# Fitting a nanobody to a HicB-like antitoxin

How can a binder cover aromatic and aliphatic side chains while also satisfying the polar groups scattered among them? Burying a hydrophobic group usually pays, but a polar group stripped of water needs a new partner. The site on this target, a HicB-like antitoxin domain-containing protein from a toxin-antitoxin system, poses both demands across its strands, loops and helical surface.

Target sequence: MKKLLIEVVLEKDRDGYFAYCPTLQGCYTQGKTYEAAIVAIKDAIRLHLDDRRATHQALPAPESISVTTLELAV

Starting nanobody (VHH): DVQLVESGGGLVQAGGSLRLSCAASGFTFSDYPMYWGRQAPGKGREWVSFIIGSGTRTAYASSVKGRFTISRDNAKNTLYLQMNNLKPEDTALYYCAKDNGDETPGGESWGQGTQVTVSS

The predicted pose of the binder on its target:
């Protein structure tokens, strides 16, 4: 089984976690806990990857991914 | 049993508007994110819009952003898609779907769809 690197973003607010995958258009979900959101976004990603294979679209294949969070005064 | 029934489709001229509805039953509607998808003849399915269970977060495909608005009325168990400034390329079968999250592995629940046809 080939492994794929893909980044996800989780944003927490009063309603729980909003989760999405920036490289896959339409890959959004929610979870009430961090762990539930991770499970849900993995499922959403798998569905999107399956759809891309069925339509012969390219899949992302980065060698590495780096993400950082900046705090800016505005 | 989960049931999703779309309505509000039809024939409309380019530049026109339609409002789609999706009546939901068989589950606690407010607990689940929902989305709209569409499928044009001879093409694969395309994601259109997404809304979380509370209705406070939404997302849109780039092709419809600024023209379509997803909303939900959790008291009426109904999902909506307001479609403005319609274009011929918006012609498709539109369907709503329930995101099961982590409760039902491998499964989304889908409606039958409602046809939208945009003439030039």
């Amino acid at each position: 089984m080939k492994k794929l690197l893909i980044e996800v973003v989780l944003e927490k607010d009063r309603d729980g976690y909003f989760a999405y995958c920036p490289t896959l258009q339409g890959c959004y979900t929610q979870g009430k806990t961090y762990e539930a959101a991770i499970v849900a976004i993995k499922d959403a990603i798998r569905l999107h990857l399956d759809d891309r294979r069925a339509t012969h679209q390219a899949l992302p294949a980065p060698e590495s991914i780096s993400v950082t969070t900046l705090e800016l005064a505005v | 049993d989960v049931q999703l029934v779309e309505s509000g489709g039809g024939l409309v001229q380019a530049g026109g508007s339609l409002r789609l509805s999706c009546a939901a039953s068989g589950f606690t509607f407010s607990d689940y994110p929902m989305y709209w998808g569409r499928q044009a003849p001879g093409k694969g399915r395309e994601w259109v819009s997404f809304i979380i269970g509370s209705g406070t977060r939404t997302a849109y495909a780039s092709s419809v952003k600024g023209r379509f608005t997803i909303s939900r009325d959790n008291a009426k168990n109904t999902l909506y898609l307001q479609m403005n400034n319609l274009k011929p390329e918006d012609t498709a079968l539109y369907y709503c779907a329930k995101d099961n999250g982590d409760e039902t592995p491998g499964g989304e629940s889908w409606g039958q769809g409602t046809q939208v046809t945009v003439s030039s």

Residues are numbered sequentially along each chain, without an antibody numbering scheme. Every structure and binding effect described here is computed, and none is measured. Each mutant is made from the running best, initially the starting nanobody, and compared with it.

## 1. F50N

What happens when asparagine replaces the phenylalanine at binder position 50, in CDR2? Predicted affinity decreases. F50 lies against the target's strand residues F18, Y28 and T29, whereas the mutant cannot be placed on the target with confidence. A small amide is probably a poor substitute for a ring among aromatic neighbours, and F50 stays.

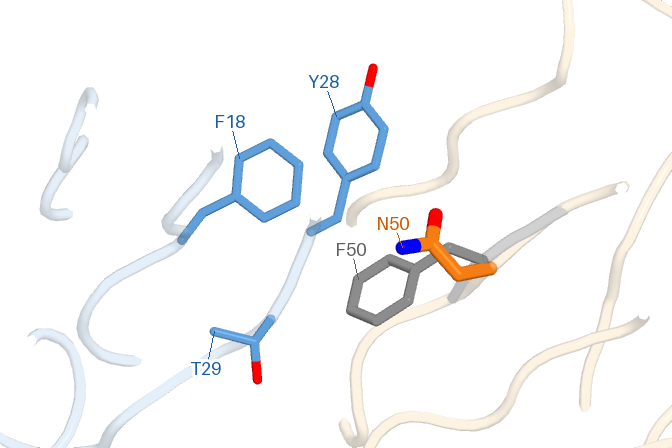
F50N is overlaid on the earlier design's pose, with the old side chain gray, the new one orange and target F18, Y28 and T29 blue. Only one of the repeated predictions is pictured each time, with dashes for its possible hydrogen bonds; the text counts only contacts that most of the models share.

## 2. G53F and A59V

How does the design fare when G53F and A59V enlarge two CDR2 residues together? It comes out ahead in the prediction and becomes the running best.

F53 keeps glycine's backbone hydrogen bond to target Q30 and adds packing against target Q30 and K32. V59 reaches target F18 as well as Y28, which alanine already touches. Meanwhile, binder D31 trades a backbone hydrogen bond to target Q30 for a salt bridge with target K32. Both edits plausibly bury more surface, but neither can be credited alone.

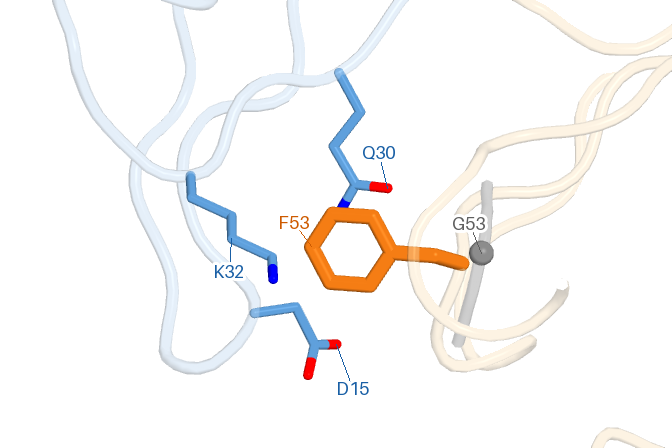
G53F is shown with target D15, Q30 and K32.

## 3. F53T

What if a small, polar threonine takes over position 53? Predicted affinity is about unchanged, so F53 is retained. T53 preserves the backbone hydrogen bond to target Q30 and forms a further hydrogen bond to that residue. The ring's packing goes, as does the salt bridge between binder D31 and target K32. The new polar contact may offset those losses.

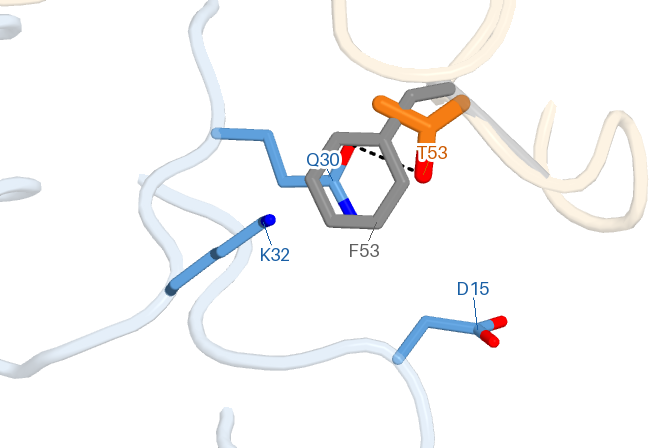
F53T appears beside target D15, Q30 and K32.

## 4. I52K

How does a lysine do in place of I52, in CDR2? The calculation strongly disfavors it, and I52 stays. Isoleucine nestles against target D15, F18 and Q30, while the lysine mutant has no reliable modelled pose. Although the acidic D15 might seem a natural partner, a long, charged side chain may be hard to fit and costly to pull out of water here.

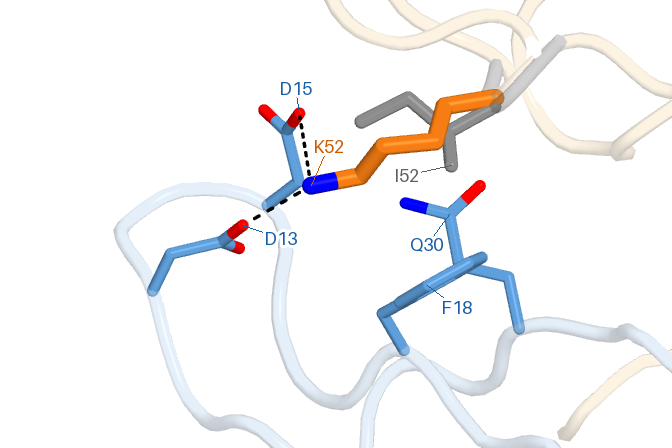
I52K is shown among target D13, D15, F18 and Q30.

## 5. V59W

What does tryptophan do at CDR2 position 59? It is expected to hurt greatly. V59 contacts target F18 and Y28, but with W59 the prediction settles on no trustworthy arrangement of the complex. Since both alanine and valine are accommodated, the likeliest inference is that the indole is too large, even with aromatic partners nearby. The running best keeps valine.

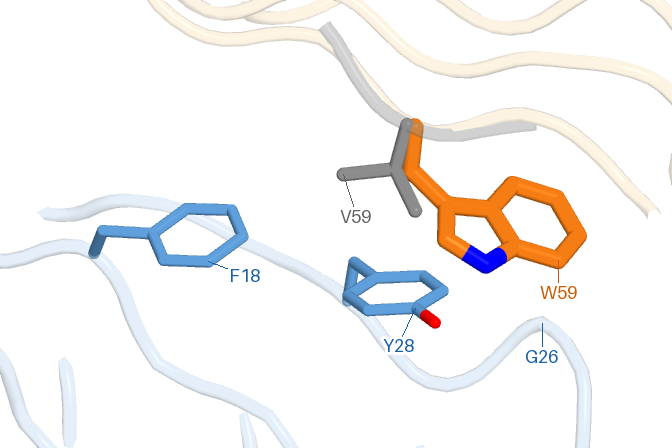
V59W is overlaid on the earlier design's pose near target F18, G26 and Y28.

## 6. D99Q

In CDR3, what follows from exchanging D99 for glutamine? Predicted affinity increases, and D99Q joins the running best.

Aspartate hydrogen-bonds to target T29. Glutamine keeps that link and also reaches the target's helix, bonding to the backbone of A40 and packing against A44. Binder D102 loses its contacts with target A36 and V39. The longer, neutral amide seems suited to spanning strand and helix, and removing a negative charge near target D43 may also contribute.

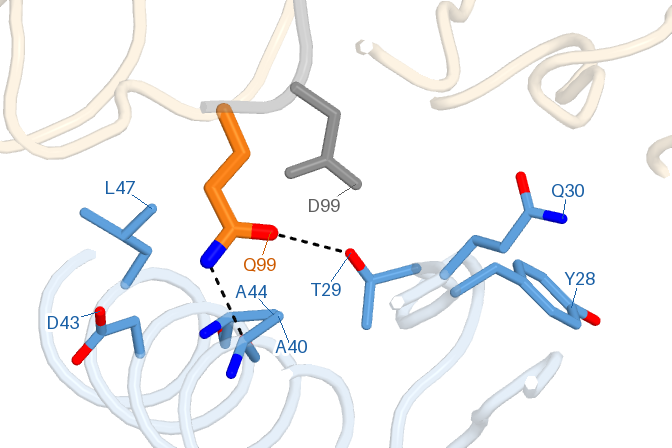
D99Q is shown with target residues including T29, A40, D43 and A44.

## 7. F53P

What is the effect of proline at CDR2 position 53? This mutant is inferior by the score and is set aside. F53 touches target Q30, G31 and K32 and has a backbone hydrogen bond to Q30; proline retains only the packing with Q30. Elsewhere, binder Y35 gains a hydrogen bond to the backbone of target Y28, and binder I52 loses touch with target F18. Proline lacks a backbone NH and restricts the loop's shape, so the cost may combine lost contacts with an awkward conformation.

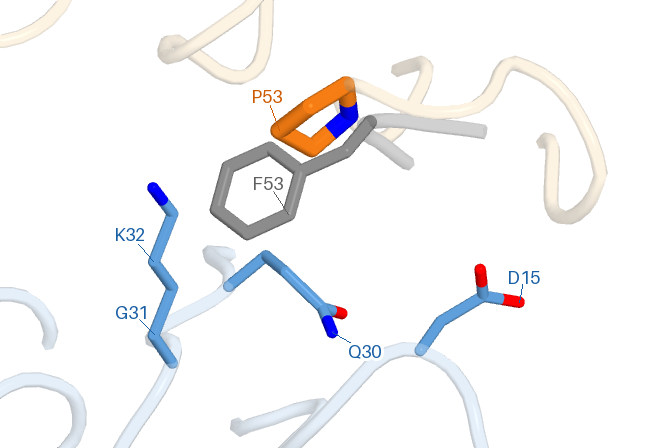
F53P appears with target D15, Q30, G31 and K32.

## 8. R57Y

How does tyrosine compare with arginine at CDR2 position 57? It comes out far behind in the prediction, so R57 remains. Arginine forms salt bridges with target E11 and D13 while resting against target F18, and the mutant yields no dependable pose. Tyrosine could in principle pack against a ring, but it offers the acids no positive charge, which is probably the important loss.

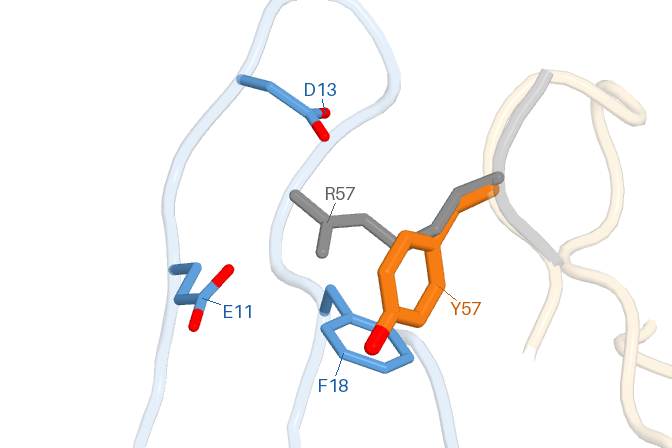
R57Y is overlaid on the earlier design's pose beside target E11, D13 and F18.

## 9. E108W

What does tryptophan do in place of E108, in CDR3? The calculation favors it, and E108W is carried forward.

Glutamate touches only target L47. Tryptophan covers target A44 and L47 and hydrogen-bonds to target D43. An indole offers both a broad nonpolar face and an NH donor, which plausibly suits this helix better than another acid. Elsewhere, binder Y35 now packs against target Y28 and hydrogen-bonds to its backbone and to target T29, so some of the gain may be indirect. Binder I52 gives up packing with target F18, and binder Q99 with target A44.

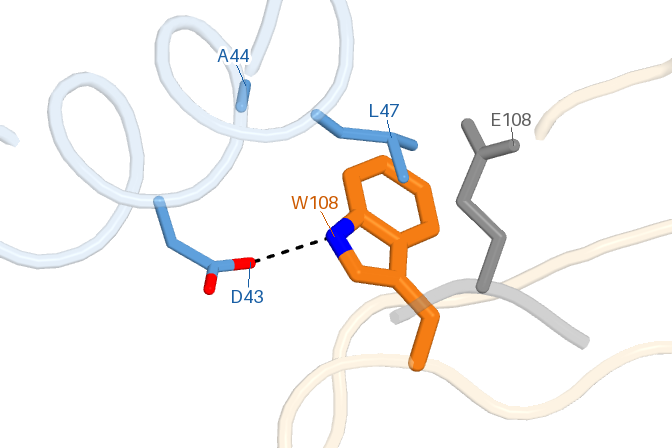
E108W is shown against target D43, A44 and L47.

## 10. I52T

What changes when CDR2 position 52 holds threonine? The mutant is roughly level by the score, and I52 is kept. Isoleucine contacts target D15 and Q30 in the running best, while threonine contacts only Q30. Both are compact and branched near the backbone. Set beside the lysine result, this suggests that the position accepts some polarity more readily than extra length or a positive charge.

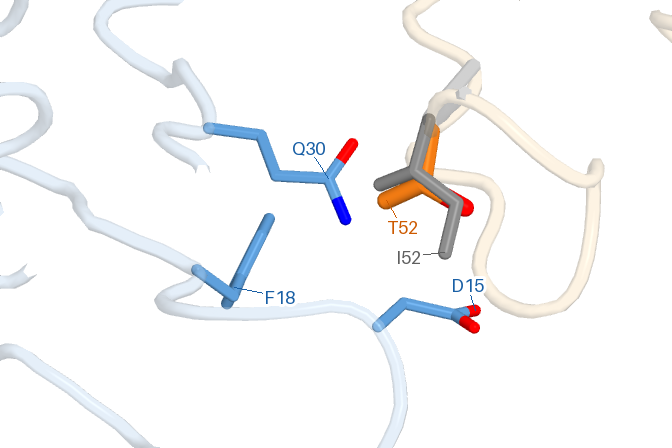
I52T appears near target D15, F18 and Q30.

## 11. Q99F

How does phenylalanine fare at CDR3 position 99? Predicted affinity decreases, and the edit is dropped. In the running best, Q99 hydrogen-bonds to target T29, D43 and the backbone of A40, and also packs against A40. Phenylalanine leans on target V39, A40 and D43 but cannot make those bonds. The added packing apparently fails to compensate, even with binder I52 touching target F18 again.

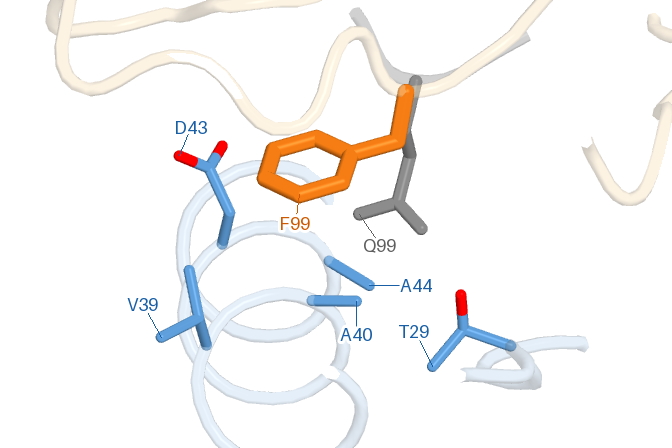
Q99F is shown with target T29, V39, A40, D43 and A44.

## 12. V59A and Q99Y

What results from combining V59A in CDR2 with Q99Y in CDR3? The pair is expected to hurt, so neither edit is kept.

A59 still touches target Y28 but no longer reaches target F18, which binder I52 contacts again. Y99 packs against target A40 and D43 and hydrogen-bonds to D43, yet lacks glutamine's bonds to target T29 and the A40 backbone. Binder W108 also loses its bond to D43. Either edit could account for the decline.

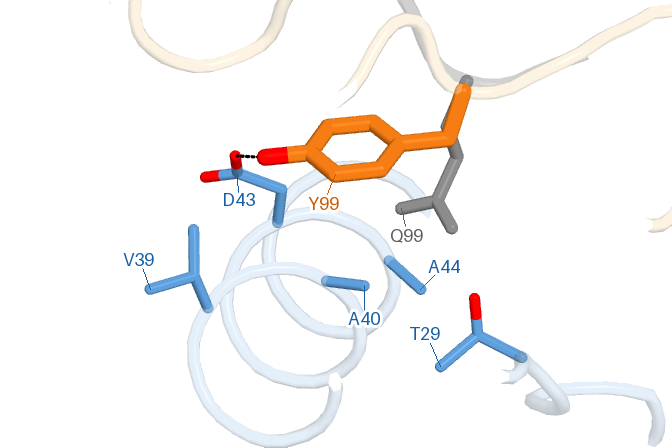
Q99Y is shown with target T29, V39, A40, D43 and A44.

## 13. Q99M

What about methionine, flexible and close to glutamine in size, at position 99? It is disfavored by the calculation, leaving Q99 in place. M99 rests against target A40 and D43 with none of glutamine's hydrogen bonds. Because this comparison largely removes bulk as an explanation, it points to the amide's polar contacts as the useful feature.

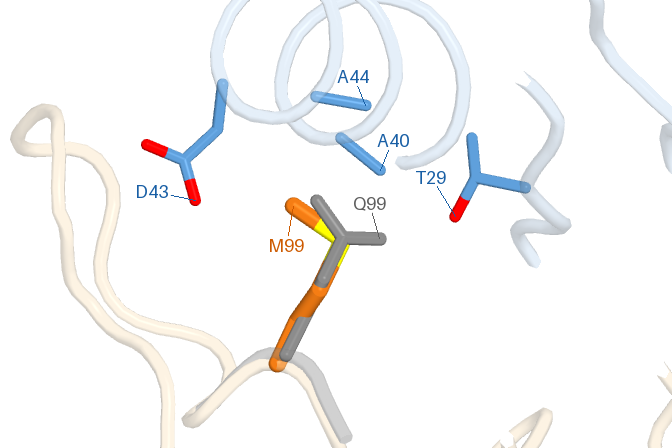
Q99M appears among target T29, A40, D43 and A44.

## 14. F50Q

How does glutamine serve at CDR2 position 50? Predicted affinity falls sharply, and F50 stays. Glutamine retains contact with target Y28 but loses target F18 and T29, although binder I52 regains F18. Both amides tried here trail phenylalanine, which suggests that this part of the target's strands calls for a broad hydrophobic surface.

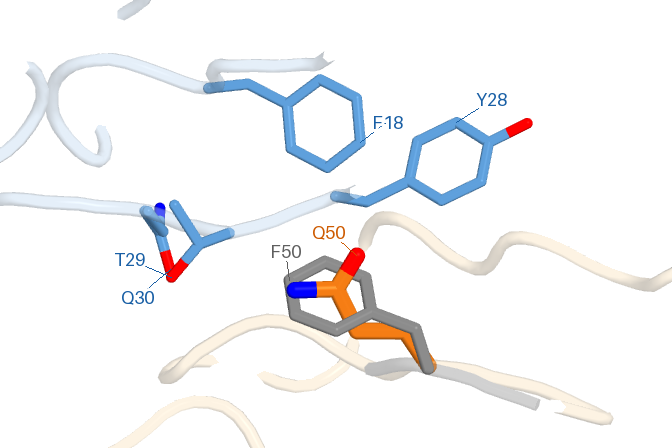
F50Q is shown beside target F18, Y28, T29 and Q30.

## 15. G107Y

What happens when G107, in CDR3, grows into a tyrosine? The prediction hardly moves, and glycine is retained. Both residues only graze target D43. The ring finds no substantial new contact, so the extra size seems to bring neither benefit nor penalty.

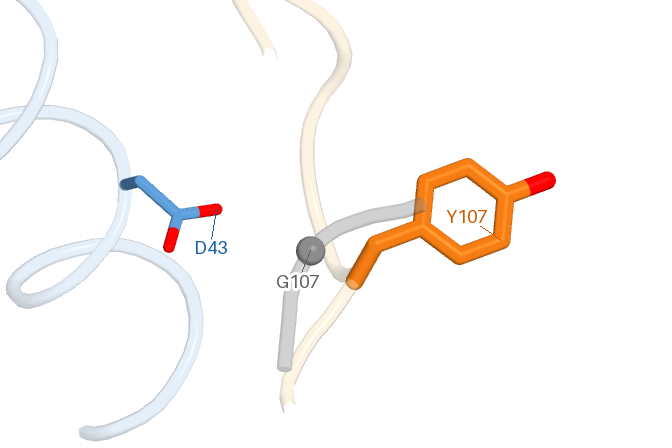
G107Y is shown with target D43.

## 16. Y35I and F53L

How do Y35I in CDR1 and F53L in CDR2 perform together? The mutant is far inferior by the score, and both edits are discarded.

Y35 packs against target Y28 and hydrogen-bonds to its backbone and to target T29, whereas isoleucine makes no consistent target contact. L53 keeps the backbone bond and packing with target Q30 but loses target G31 and K32. Binder Q99 and W108 also lose their hydrogen bonds to target D43. Position 53 tolerates threonine, which casts suspicion on Y35I, but this pair cannot separate the effects.

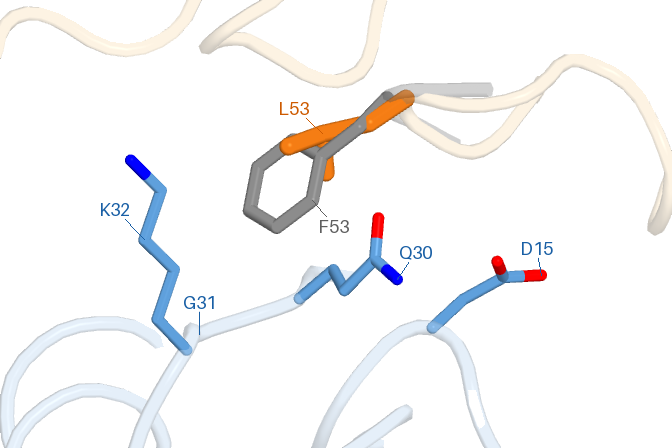
F53L appears with target D15, Q30, G31 and K32.

## 17. F53Q

Where does glutamine at position 53 leave the design? It comes out about even in the prediction, so F53 stays. Q53 packs against target Q30 but lacks the backbone hydrogen bond and the contacts with target G31 and K32, and binder D31 loses its salt bridge with K32. The contacts do not explain why this costs so little. The result does suggest that proline's penalty involves its rigidity, since glutamine gives up the same bond.

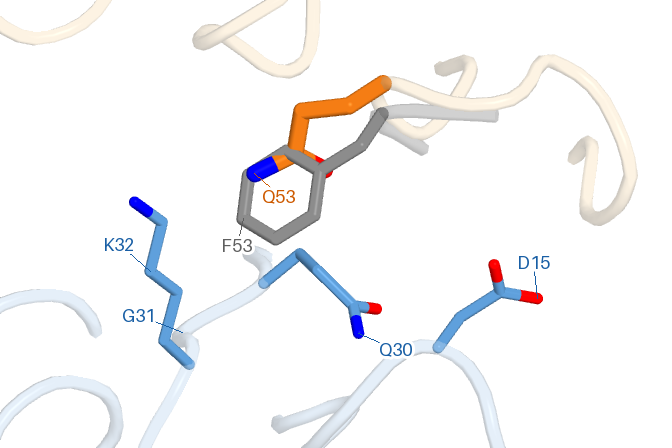
F53Q is shown near target D15, Q30, G31 and K32.

## 18. Y35N

What is the effect of replacing Y35, in CDR1, with asparagine? The mutant comes out behind in the prediction, and tyrosine is kept. N35 has no lasting contact with the target, so the links to target Y28 and T29 disappear. Target F18 also loses binder V59 as a neighbour while regaining binder I52. Asparagine can form hydrogen bonds but, like isoleucine, is probably too short to reach tyrosine's partners.

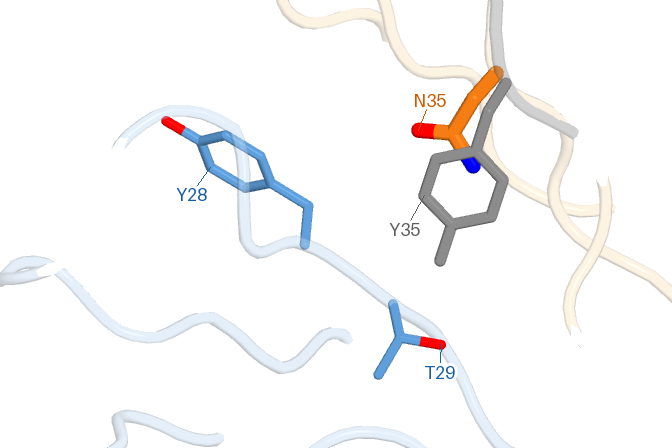
Y35N is shown with target Y28 and T29.

## What this target wants from a binder

The best design overall carries G53F, A59V, D99Q and E108W. It comes out far ahead of the start in the prediction, with an interface modelled at moderate confidence.

Final nanobody: DVQLVESGGGLVQAGGSLRLSCAASGFTFSDYPMYWGRQAPGKGREWVSFIIFSGTRTVYASSVKGRFTISRDNAKNTLYLQMNNLKPEDTALYYCAKQNGDETPGGWSWGQGTQVTVSS

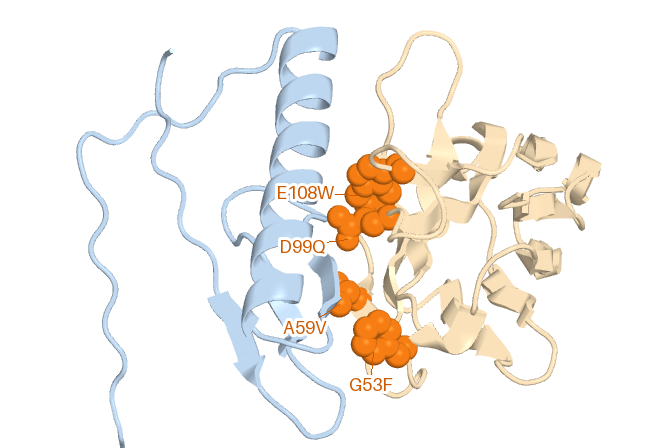
The whole final complex shows the target in pale blue and the binder in pale orange, with side chains that differ from the start as orange spheres.

Over the target's F18, Y28 and T29, the predictions favor aromatic binder residues: phenylalanine at 50 for packing, and tyrosine at 35 for packing and hydrogen bonds. Beside them, they favor a small hydrophobic residue at 59, though valine's advantage over alanine is never isolated. The target's E11 and D13 are matched by the positive charge of binder R57.

Along the target's helix, the calculation prefers binder side chains that both pack and hydrogen-bond, namely glutamine at 99 and tryptophan at 108. The model also places framework W47 and W110 against target L47, framework R45 in a salt bridge with target D51, and binder S54 and T56 in hydrogen bonds with target D15, although no mutant tests these.

There is more freedom at binder position 53, where threonine and glutamine roughly match phenylalanine, at 52, which accepts threonine, and at 107, which accepts tyrosine. The predictions argue against short side chains at 35, amides at 50, lysine at 52, proline at 53, tyrosine in place of the charge at 57, tryptophan at 59, and trading the amide at 99 for hydrophobic packing.